Reshaping a small helical binder for a BlaI/MecI/CopY family regulator

A tyrosine near the end of the target's last helix lays its aromatic ring at one edge of a long stretch of alanines, valines and leucines, with charged residues close by. That surface belongs to a BlaI/MecI/CopY family transcriptional regulator from Candidatus Acutalibacter pullicola, and a 69-residue minibinder rests two helices against it. All structures and binding effects described here are computed, and none is measured.

The target sequence, possibly one domain of the protein: MDRVSLTKREEELMSFLWDFGEPLTVRAMLDFCPKRTWSDNYLNVMIRSLEKKGAIEACDMMRYSRQYARAFRPVLGWEEYYIYMAVNHGADAALLAQAAVAFVLREKPENMDQLLQELEKVLEEYRKNG

The starting binder: HKSLREVFLEVLRYFIQFLIEYLEGKKAEAERGGSEEAREIVARYTRLLRRLRAMKREAEELLEEERAA

Modelled complex:
Amino acid sequence: MDRVSLTKREEELMSFLWDFGEPLTVRAMLDFCPKRTWSDNYLNVMIRSLEKKGAIEACDMMRYSRQYARAFRPVLGWEEYYIYMAVNHGADAALLAQAAVAFVLREKPENMDQLLQELEKVLEEYRKNG
Amino acid sequence: HKSLREVFLEVLRYFIQFLIEYLEGKKAEAERGGSEEAREIVARYTRLLRRLRAMKREAEELLEEERAA
Repeated sequence: MDRVSLTKREEELMSFLWDFGEPLTVRAMLDFCPKRTWSDNYLNVMIRSLEKKGAIEACDMMRYSRQYARAFRPVLGWEEYYIYMAVNHGADAALLAQAAVAFVLREKPENMDQLLQELEKVLEEYRKNG
Repeated sequence: HKSLREVFLEVLRYFIQFLIEYLEGKKAEAERGGSEEAREIVARYTRLLRRLRAMKREAEELLEEERAA
């Protein structure tokens, strides 16, 4: 069973990647992170670790700073990561889901067809990637 | 600890189940009305419930496969 357990430094990198919102080469990560707390070598170690854990994935080559290099992006969105952490720290998946349904139904129940379309899309993505 | 995929599928399956229960309640309320508008609402909810039940089965299958792996 593959378990995602991020170190504090790895969570910092993931937070940066989620906030940036675009795939980044390692060089771009070094240049754009305003609160970098890691060395060049350690960043590469973290990237390899995160890729092995399935938290990030390599994209096509990107040009940055006059060089082509592999870019990386998060596999999980912030919301998926948060849900995962909550459940693995003891949150009840059913209660979490029940609260989410109550919230969704309270805000805008009038477009059920659109909601169902989004759910169908999510399930199809999990089928393809399974 | 469960995998990311297993956790998400569990939450998603429960989400779908609770939505089914909500719509079943609304459909039952409309069935008691008897008006032409009520019948149209019942028909709409019936179609939505068919889709949700198919999604629940699919989520259950994916979850079973994940747990078996």

Each mutant carries one replacement in the binder and is compared with the parent sequence, meaning the best design up to that point.

Is predicted binding up, down or flat after p.Phe15His? Down, by a large margin. Phe15, in the binder's first helix, lies against the target's Ala100, Val101, Val104 and Leu119. Histidine loses Val104 and brings polar nitrogens into these oily surroundings, where they probably give up water without finding hydrogen-bond partners.

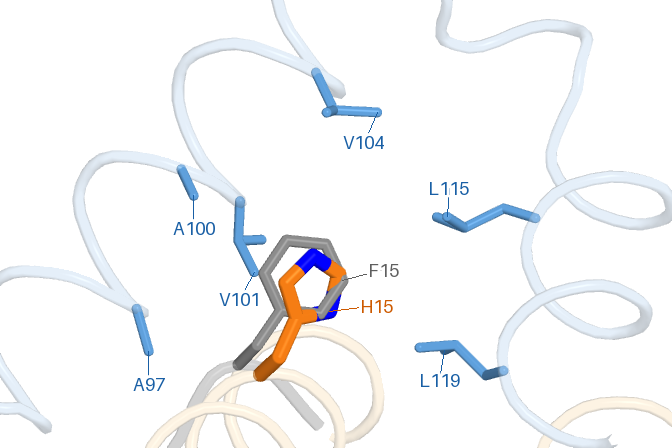
The p.Phe15His site with target Ala100, Val101, Val104 and Leu119, showing the old side chain in gray, the new one in orange and target residues in blue. Here and below, any dashes link polar atoms that lie close in one sampled model; the description keeps to bonds found in a majority of the models.

Does p.Arg51Phe undermine what the parent sequence does well? Yes, it is predicted to weaken binding. From the second helix, Arg51 forms salt bridges with the target's Asp113 and Glu120 and leans on Leu116. Phenylalanine only grazes Leu116 and has no charge to offer the acids, which likely accounts for the loss.

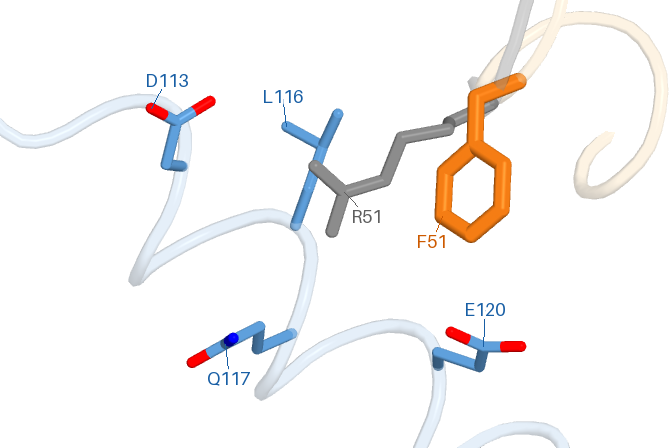
The p.Arg51Phe site with target Asp113, Leu116, Gln117 and Glu120.

Would p.Leu4Lys be expected to make the binder better or worse? Neither. Leu4, at the beginning of the first helix, touches the target's Leu76 and Tyr84, and lysine does the same. Its long hydrocarbon stem can plausibly stand in for leucine while the charged tip stays in water.

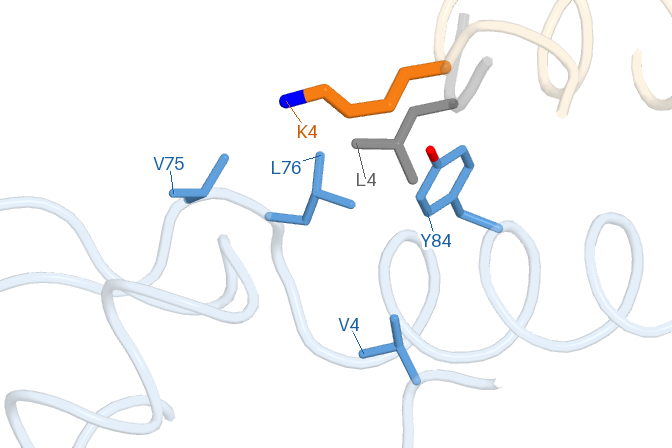
The p.Leu4Lys site with target Val4, Val75, Leu76 and Tyr84.

Does p.Leu4Pro count as enhancing, reducing or neutral for predicted affinity? Enhancing. Proline keeps leucine's contacts with target Leu76 and Tyr84. Binder Phe8 also reaches target Ile83, but it does so in both weaker mutants above, so that explains little. Proline often suits the first turn of a helix, and its rigid ring may steady this end of the binder. The replacement joins the parent sequence.

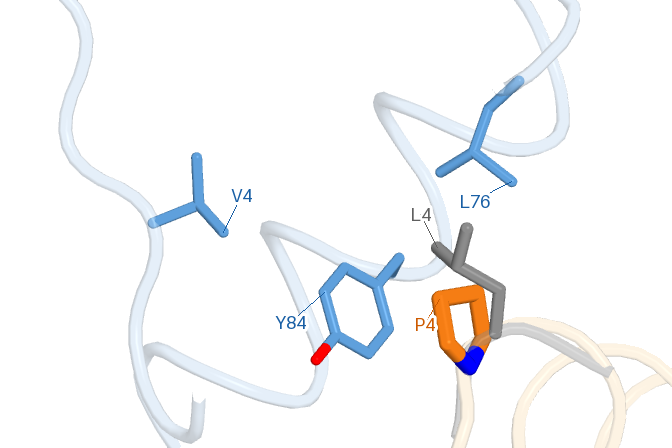
The p.Leu4Pro site with target Val4, Leu76 and Tyr84.

Which way does modelled binding move after p.Phe8Tyr? It stays flat. Phe8, in the first helix, sits among the target's Glu80, Ile83, Val122 and Tyr126. Tyrosine keeps them all and adds Glu79, suggesting that the shared ring does the work and the hydroxyl is merely tolerated.

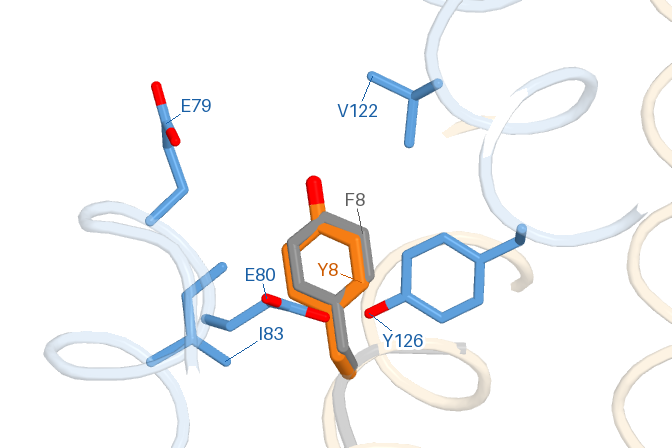
The p.Phe8Tyr site with target Glu79, Glu80, Ile83, Val122 and Tyr126.

Is the parent sequence's hold on the target compromised by p.Glu58Thr? No, the prediction keeps pace. Glu58, in the second helix, touches target Leu123 and forms a salt bridge with Arg127. Threonine retains Leu123 and hydrogen-bonds to Arg127 instead, so a neutral polar partner seems sufficient.

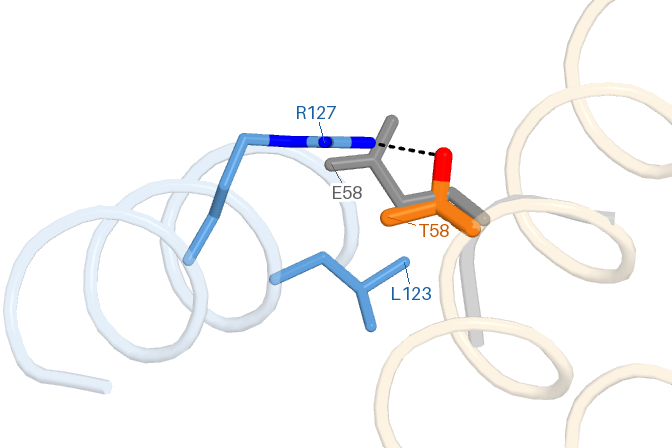
The p.Glu58Thr site with target Leu123 and Arg127.

Hypothetically, would p.Tyr14Leu help or hurt? Neither, according to the prediction. Tyr14, in the first helix, covers the target's Ala93 and Ala94, and leucine covers both as well. These small methyl groups apparently need no aromatic partner.

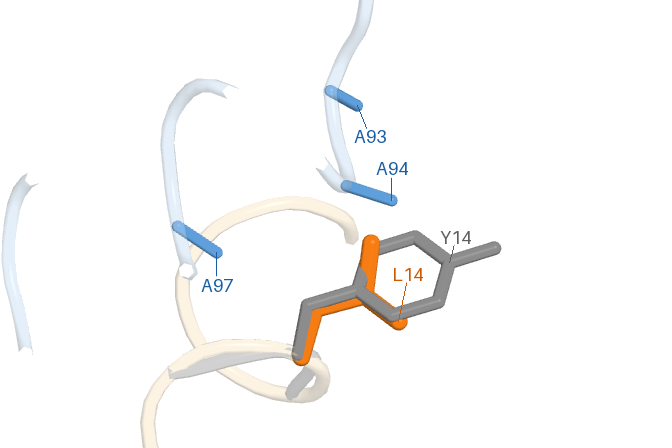
The p.Tyr14Leu site with target Ala93, Ala94 and Ala97.

How is p.Leu9Phe classed for computed affinity? As enhancing. Both residues at this first-helix position meet the target's Tyr126, but phenylalanine offers a broad ring that may fit the tyrosine better. Binder Arg5 also gains a salt bridge to target Glu57 and a contact with Val75, though it approaches the like-charged Arg73. The benefit could come from either place. This replacement is carried forward alongside Pro4.

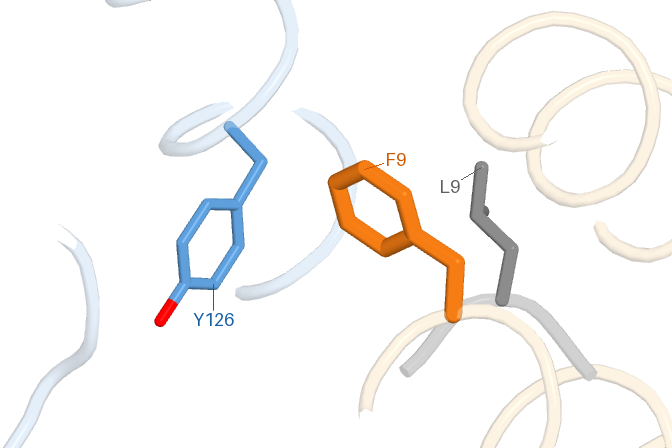
The p.Leu9Phe site with target Tyr126.

Up, down or flat: where does p.Glu37Ala leave predicted binding? Flat. Neither glutamate nor alanine at this second-helix position makes lasting contact with the target, so the interface has little to gain or lose.

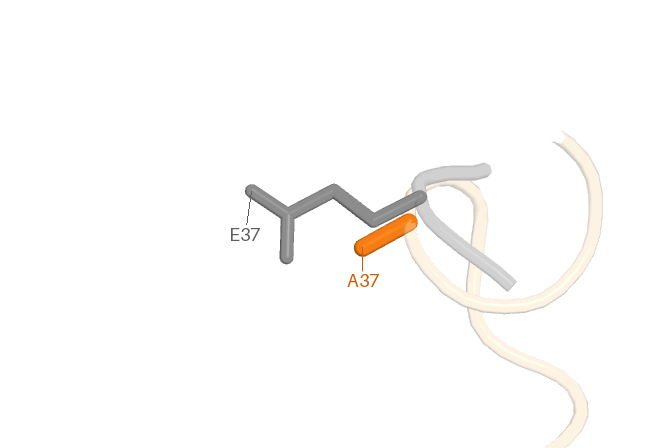
The p.Glu37Ala site, with no target residue near enough to draw.

Does p.Pro4Ser undercut the parent sequence? Yes, modelled binding falls. In the current parent, Pro4 touches the target's Gly54, Leu76 and Tyr84. Serine loses Gly54, and neighbouring binder Arg5 lets go of target Glu57 and Val75 while leaving Arg73. Small, polar and more flexible, serine probably supplies neither proline's rigidity nor its nonpolar surface.

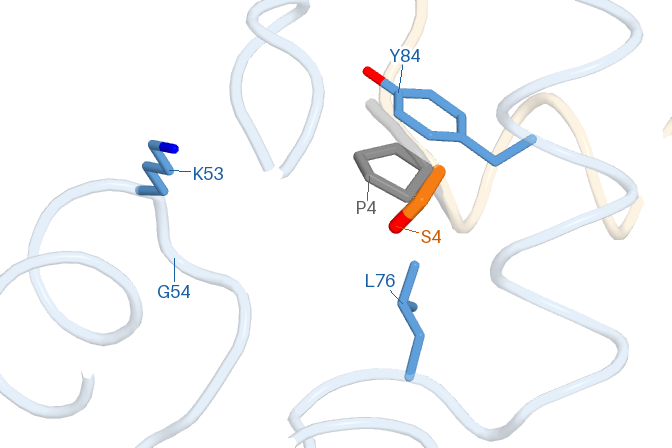
The p.Pro4Ser site with target Lys53, Gly54, Leu76 and Tyr84.

Would the binder be expected to fare better or worse with p.Glu61Gln? About the same. Glu61, late in the second helix, forms a salt bridge with target Arg127, whereas glutamine finds no steady partner. This ion pair at the rim seems dispensable, perhaps because water competes well for both charges.

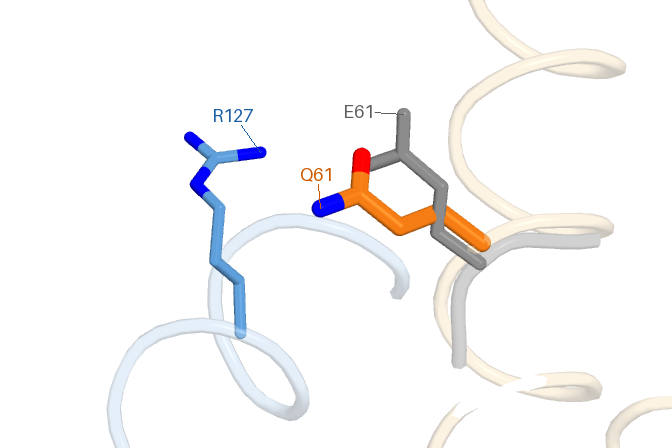
The p.Glu61Gln site with target Arg127.

Is p.Leu19Tyr predicted to be affinity-enhancing, affinity-reducing or neutral? Affinity-reducing. Leu19, in the first helix, nestles against the target's Val101 and Leu115. Tyrosine keeps Leu115 but trades Val101 for Leu105. Its long, hydroxyl-tipped ring may fit poorly in a nonpolar space that suits a compact side chain.

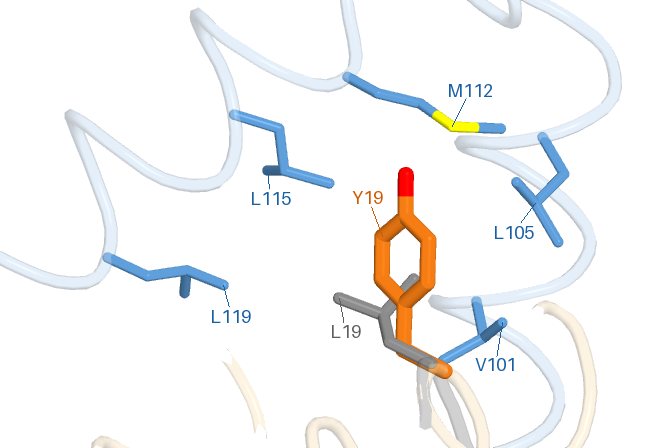
The p.Leu19Tyr site with target Val101, Leu105, Met112, Leu115 and Leu119.

Does computed binding rise, fall or hold after p.Arg44Lys? It holds. Arg44, in the second helix, only brushes the target's Glu110 and Asp113, and lysine makes no lasting contact, so little is surrendered. A new salt bridge between binder Glu65 and target Arg127 brings no evident gain.

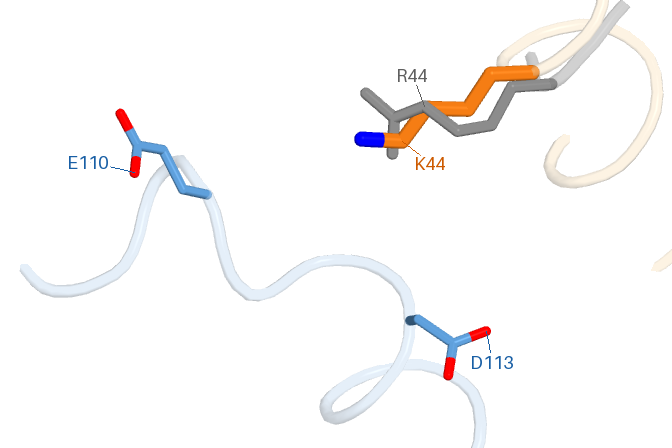
The p.Arg44Lys site with target Glu110 and Asp113.

Does p.Tyr14Glu erode what the parent sequence achieves? Yes, the prediction is weaker. Where tyrosine covers target Ala93 and Ala94, glutamate keeps only Ala94. Since leucine is tolerated here, the likely trouble is the loss of nonpolar cover and the arrival of a charge that alanines cannot satisfy.

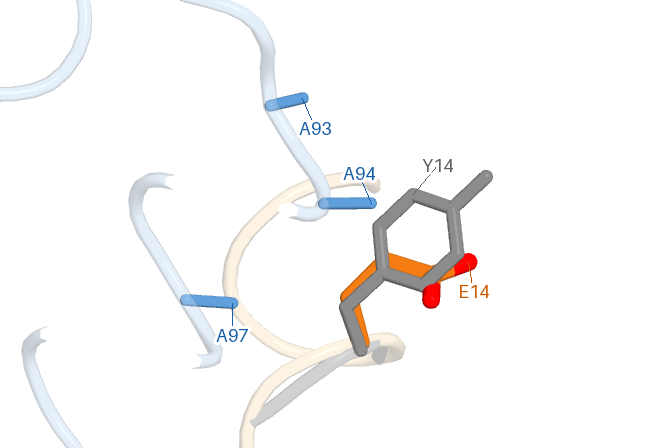
The p.Tyr14Glu site with target Ala93, Ala94 and Ala97.

Would p.Leu19Trp make for a better or worse binder in the model? Worse. Tryptophan retains leucine's contacts with target Val101 and Leu115 and extends to Val104, Leu105 and Met112. Touching more of the target need not mean fitting it: as with tyrosine, a bulky ring may crowd the helices.

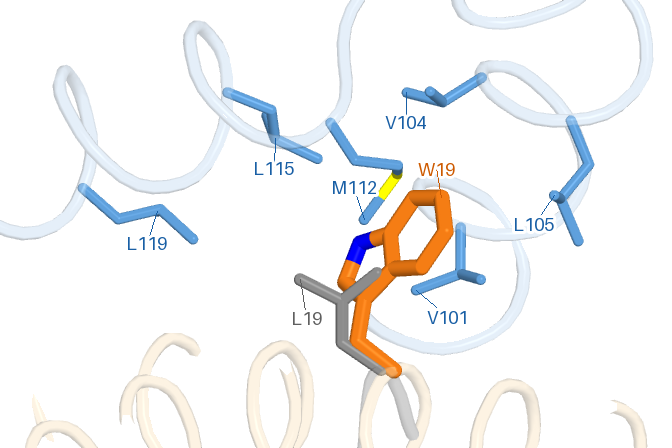
The p.Leu19Trp site with target Val101, Val104, Leu105, Met112, Leu115 and Leu119.

Where does p.Phe18Leu fall for expected affinity: enhancing, reducing or neutral? Neutral. Phe18, in the first helix, rests on the target's Ala97, Gln98 and Val101, and leucine reaches the same residues, although binder Leu19 slips off Val101. Nonpolar cover seems to matter more here than the ring itself.

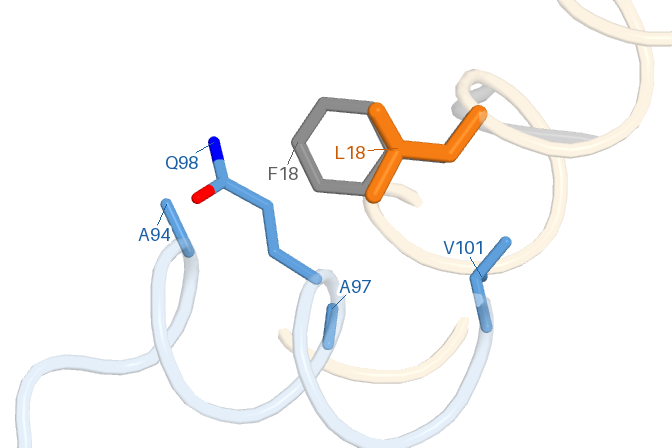
The p.Phe18Leu site with target Ala94, Ala97, Gln98 and Val101.

Is modelled binding up, down or flat with p.Glu64Ala? Flat. This position, near the end of the second helix, has no steady target partner before or after, and alanine should be comfortable in the helix.

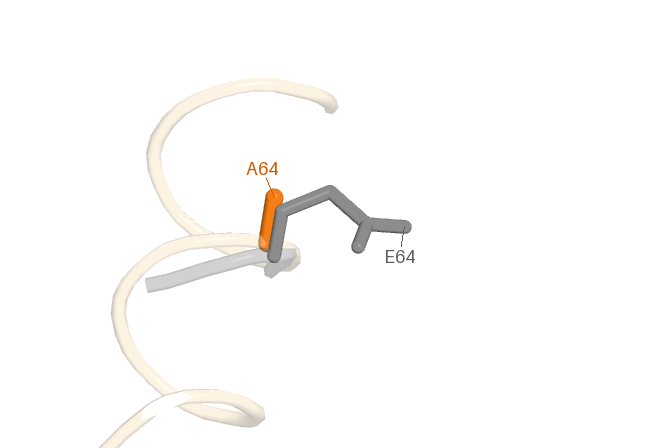
The p.Glu64Ala site, with no target residue near enough to draw.

Does p.Leu19Val set the parent sequence back? No, predicted binding keeps pace. Valine preserves the contacts with target Val101 and Leu115, while binder Phe15 reaches target Leu115 and binder Ile16 reaches target Leu119. Neighbours may be filling the vacated room, which fits a position that accepts shrinking more readily than enlargement.

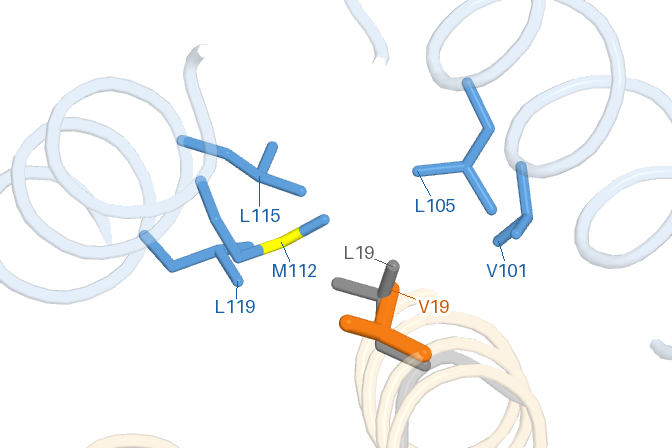
The p.Leu19Val site with target Val101, Leu105, Met112, Leu115 and Leu119.

Hypothetically, is the binder better or worse off with p.Met55Phe? Neither, as computed. In the second helix, methionine and phenylalanine both lie against the target's Leu116, Leu119, Glu120 and Leu123. Binder Phe15 and Ile16 gain contacts, but binder Leu12 loses target Leu123 and binder Arg51 loses its bridge to target Glu120, so the changes may cancel.

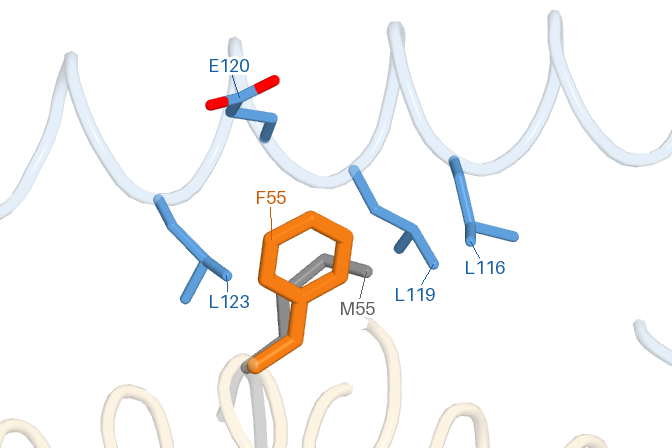
The p.Met55Phe site with target Leu116, Leu119, Glu120 and Leu123.

Which design comes out best overall? It is the one carrying p.Leu4Pro and p.Leu9Phe, predicted to bind far better than the starting binder, with a confidently modelled interface.

Its sequence: HKSPREVFFEVLRYFIQFLIEYLEGKKAEAERGGSEEAREIVARYTRLLRRLRAMKREAEELLEEERAA

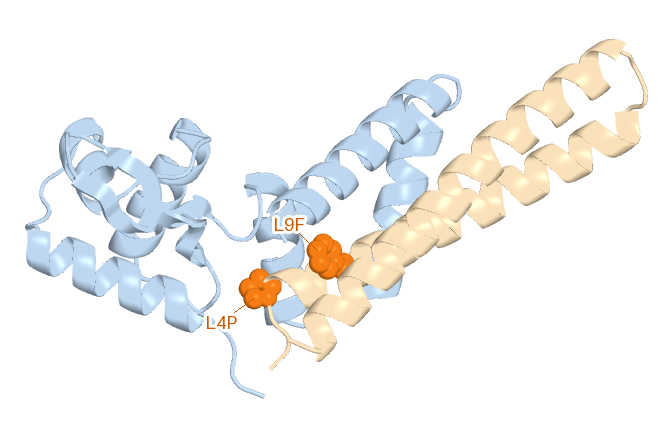
The final complex, with the target in pale blue, the binder in pale orange and side chains that differ from the start as orange spheres.

What does this target want from a binder? The predictions favor a largely nonpolar face on the first helix. Binder Phe15 belongs against target Ala100, Val101 and Leu119, with a compact leucine or valine at binder position 19. Binder positions 14 and 18 take either an aromatic residue or leucine over the target's alanine-rich stretch. Proline is preferred at binder position 4, beside target Leu76 and Tyr84, and phenylalanine at position 9, against target Tyr126, while position 8 accepts phenylalanine or tyrosine.

On the second helix, the predictions favor keeping Arg51 opposite target Asp113 and Glu120, with methionine or phenylalanine at binder position 55. Binder Leu48 and Leu52 also meet target Leu116, though they go untested. The replacements tried at binder positions 37, 44, 58, 61 and 64 make little predicted difference. What the models disfavor in the binder is histidine at 15, a negative charge at 14, large rings at 19, serine in place of Pro4, and trading the charge of Arg51 for a nonpolar ring.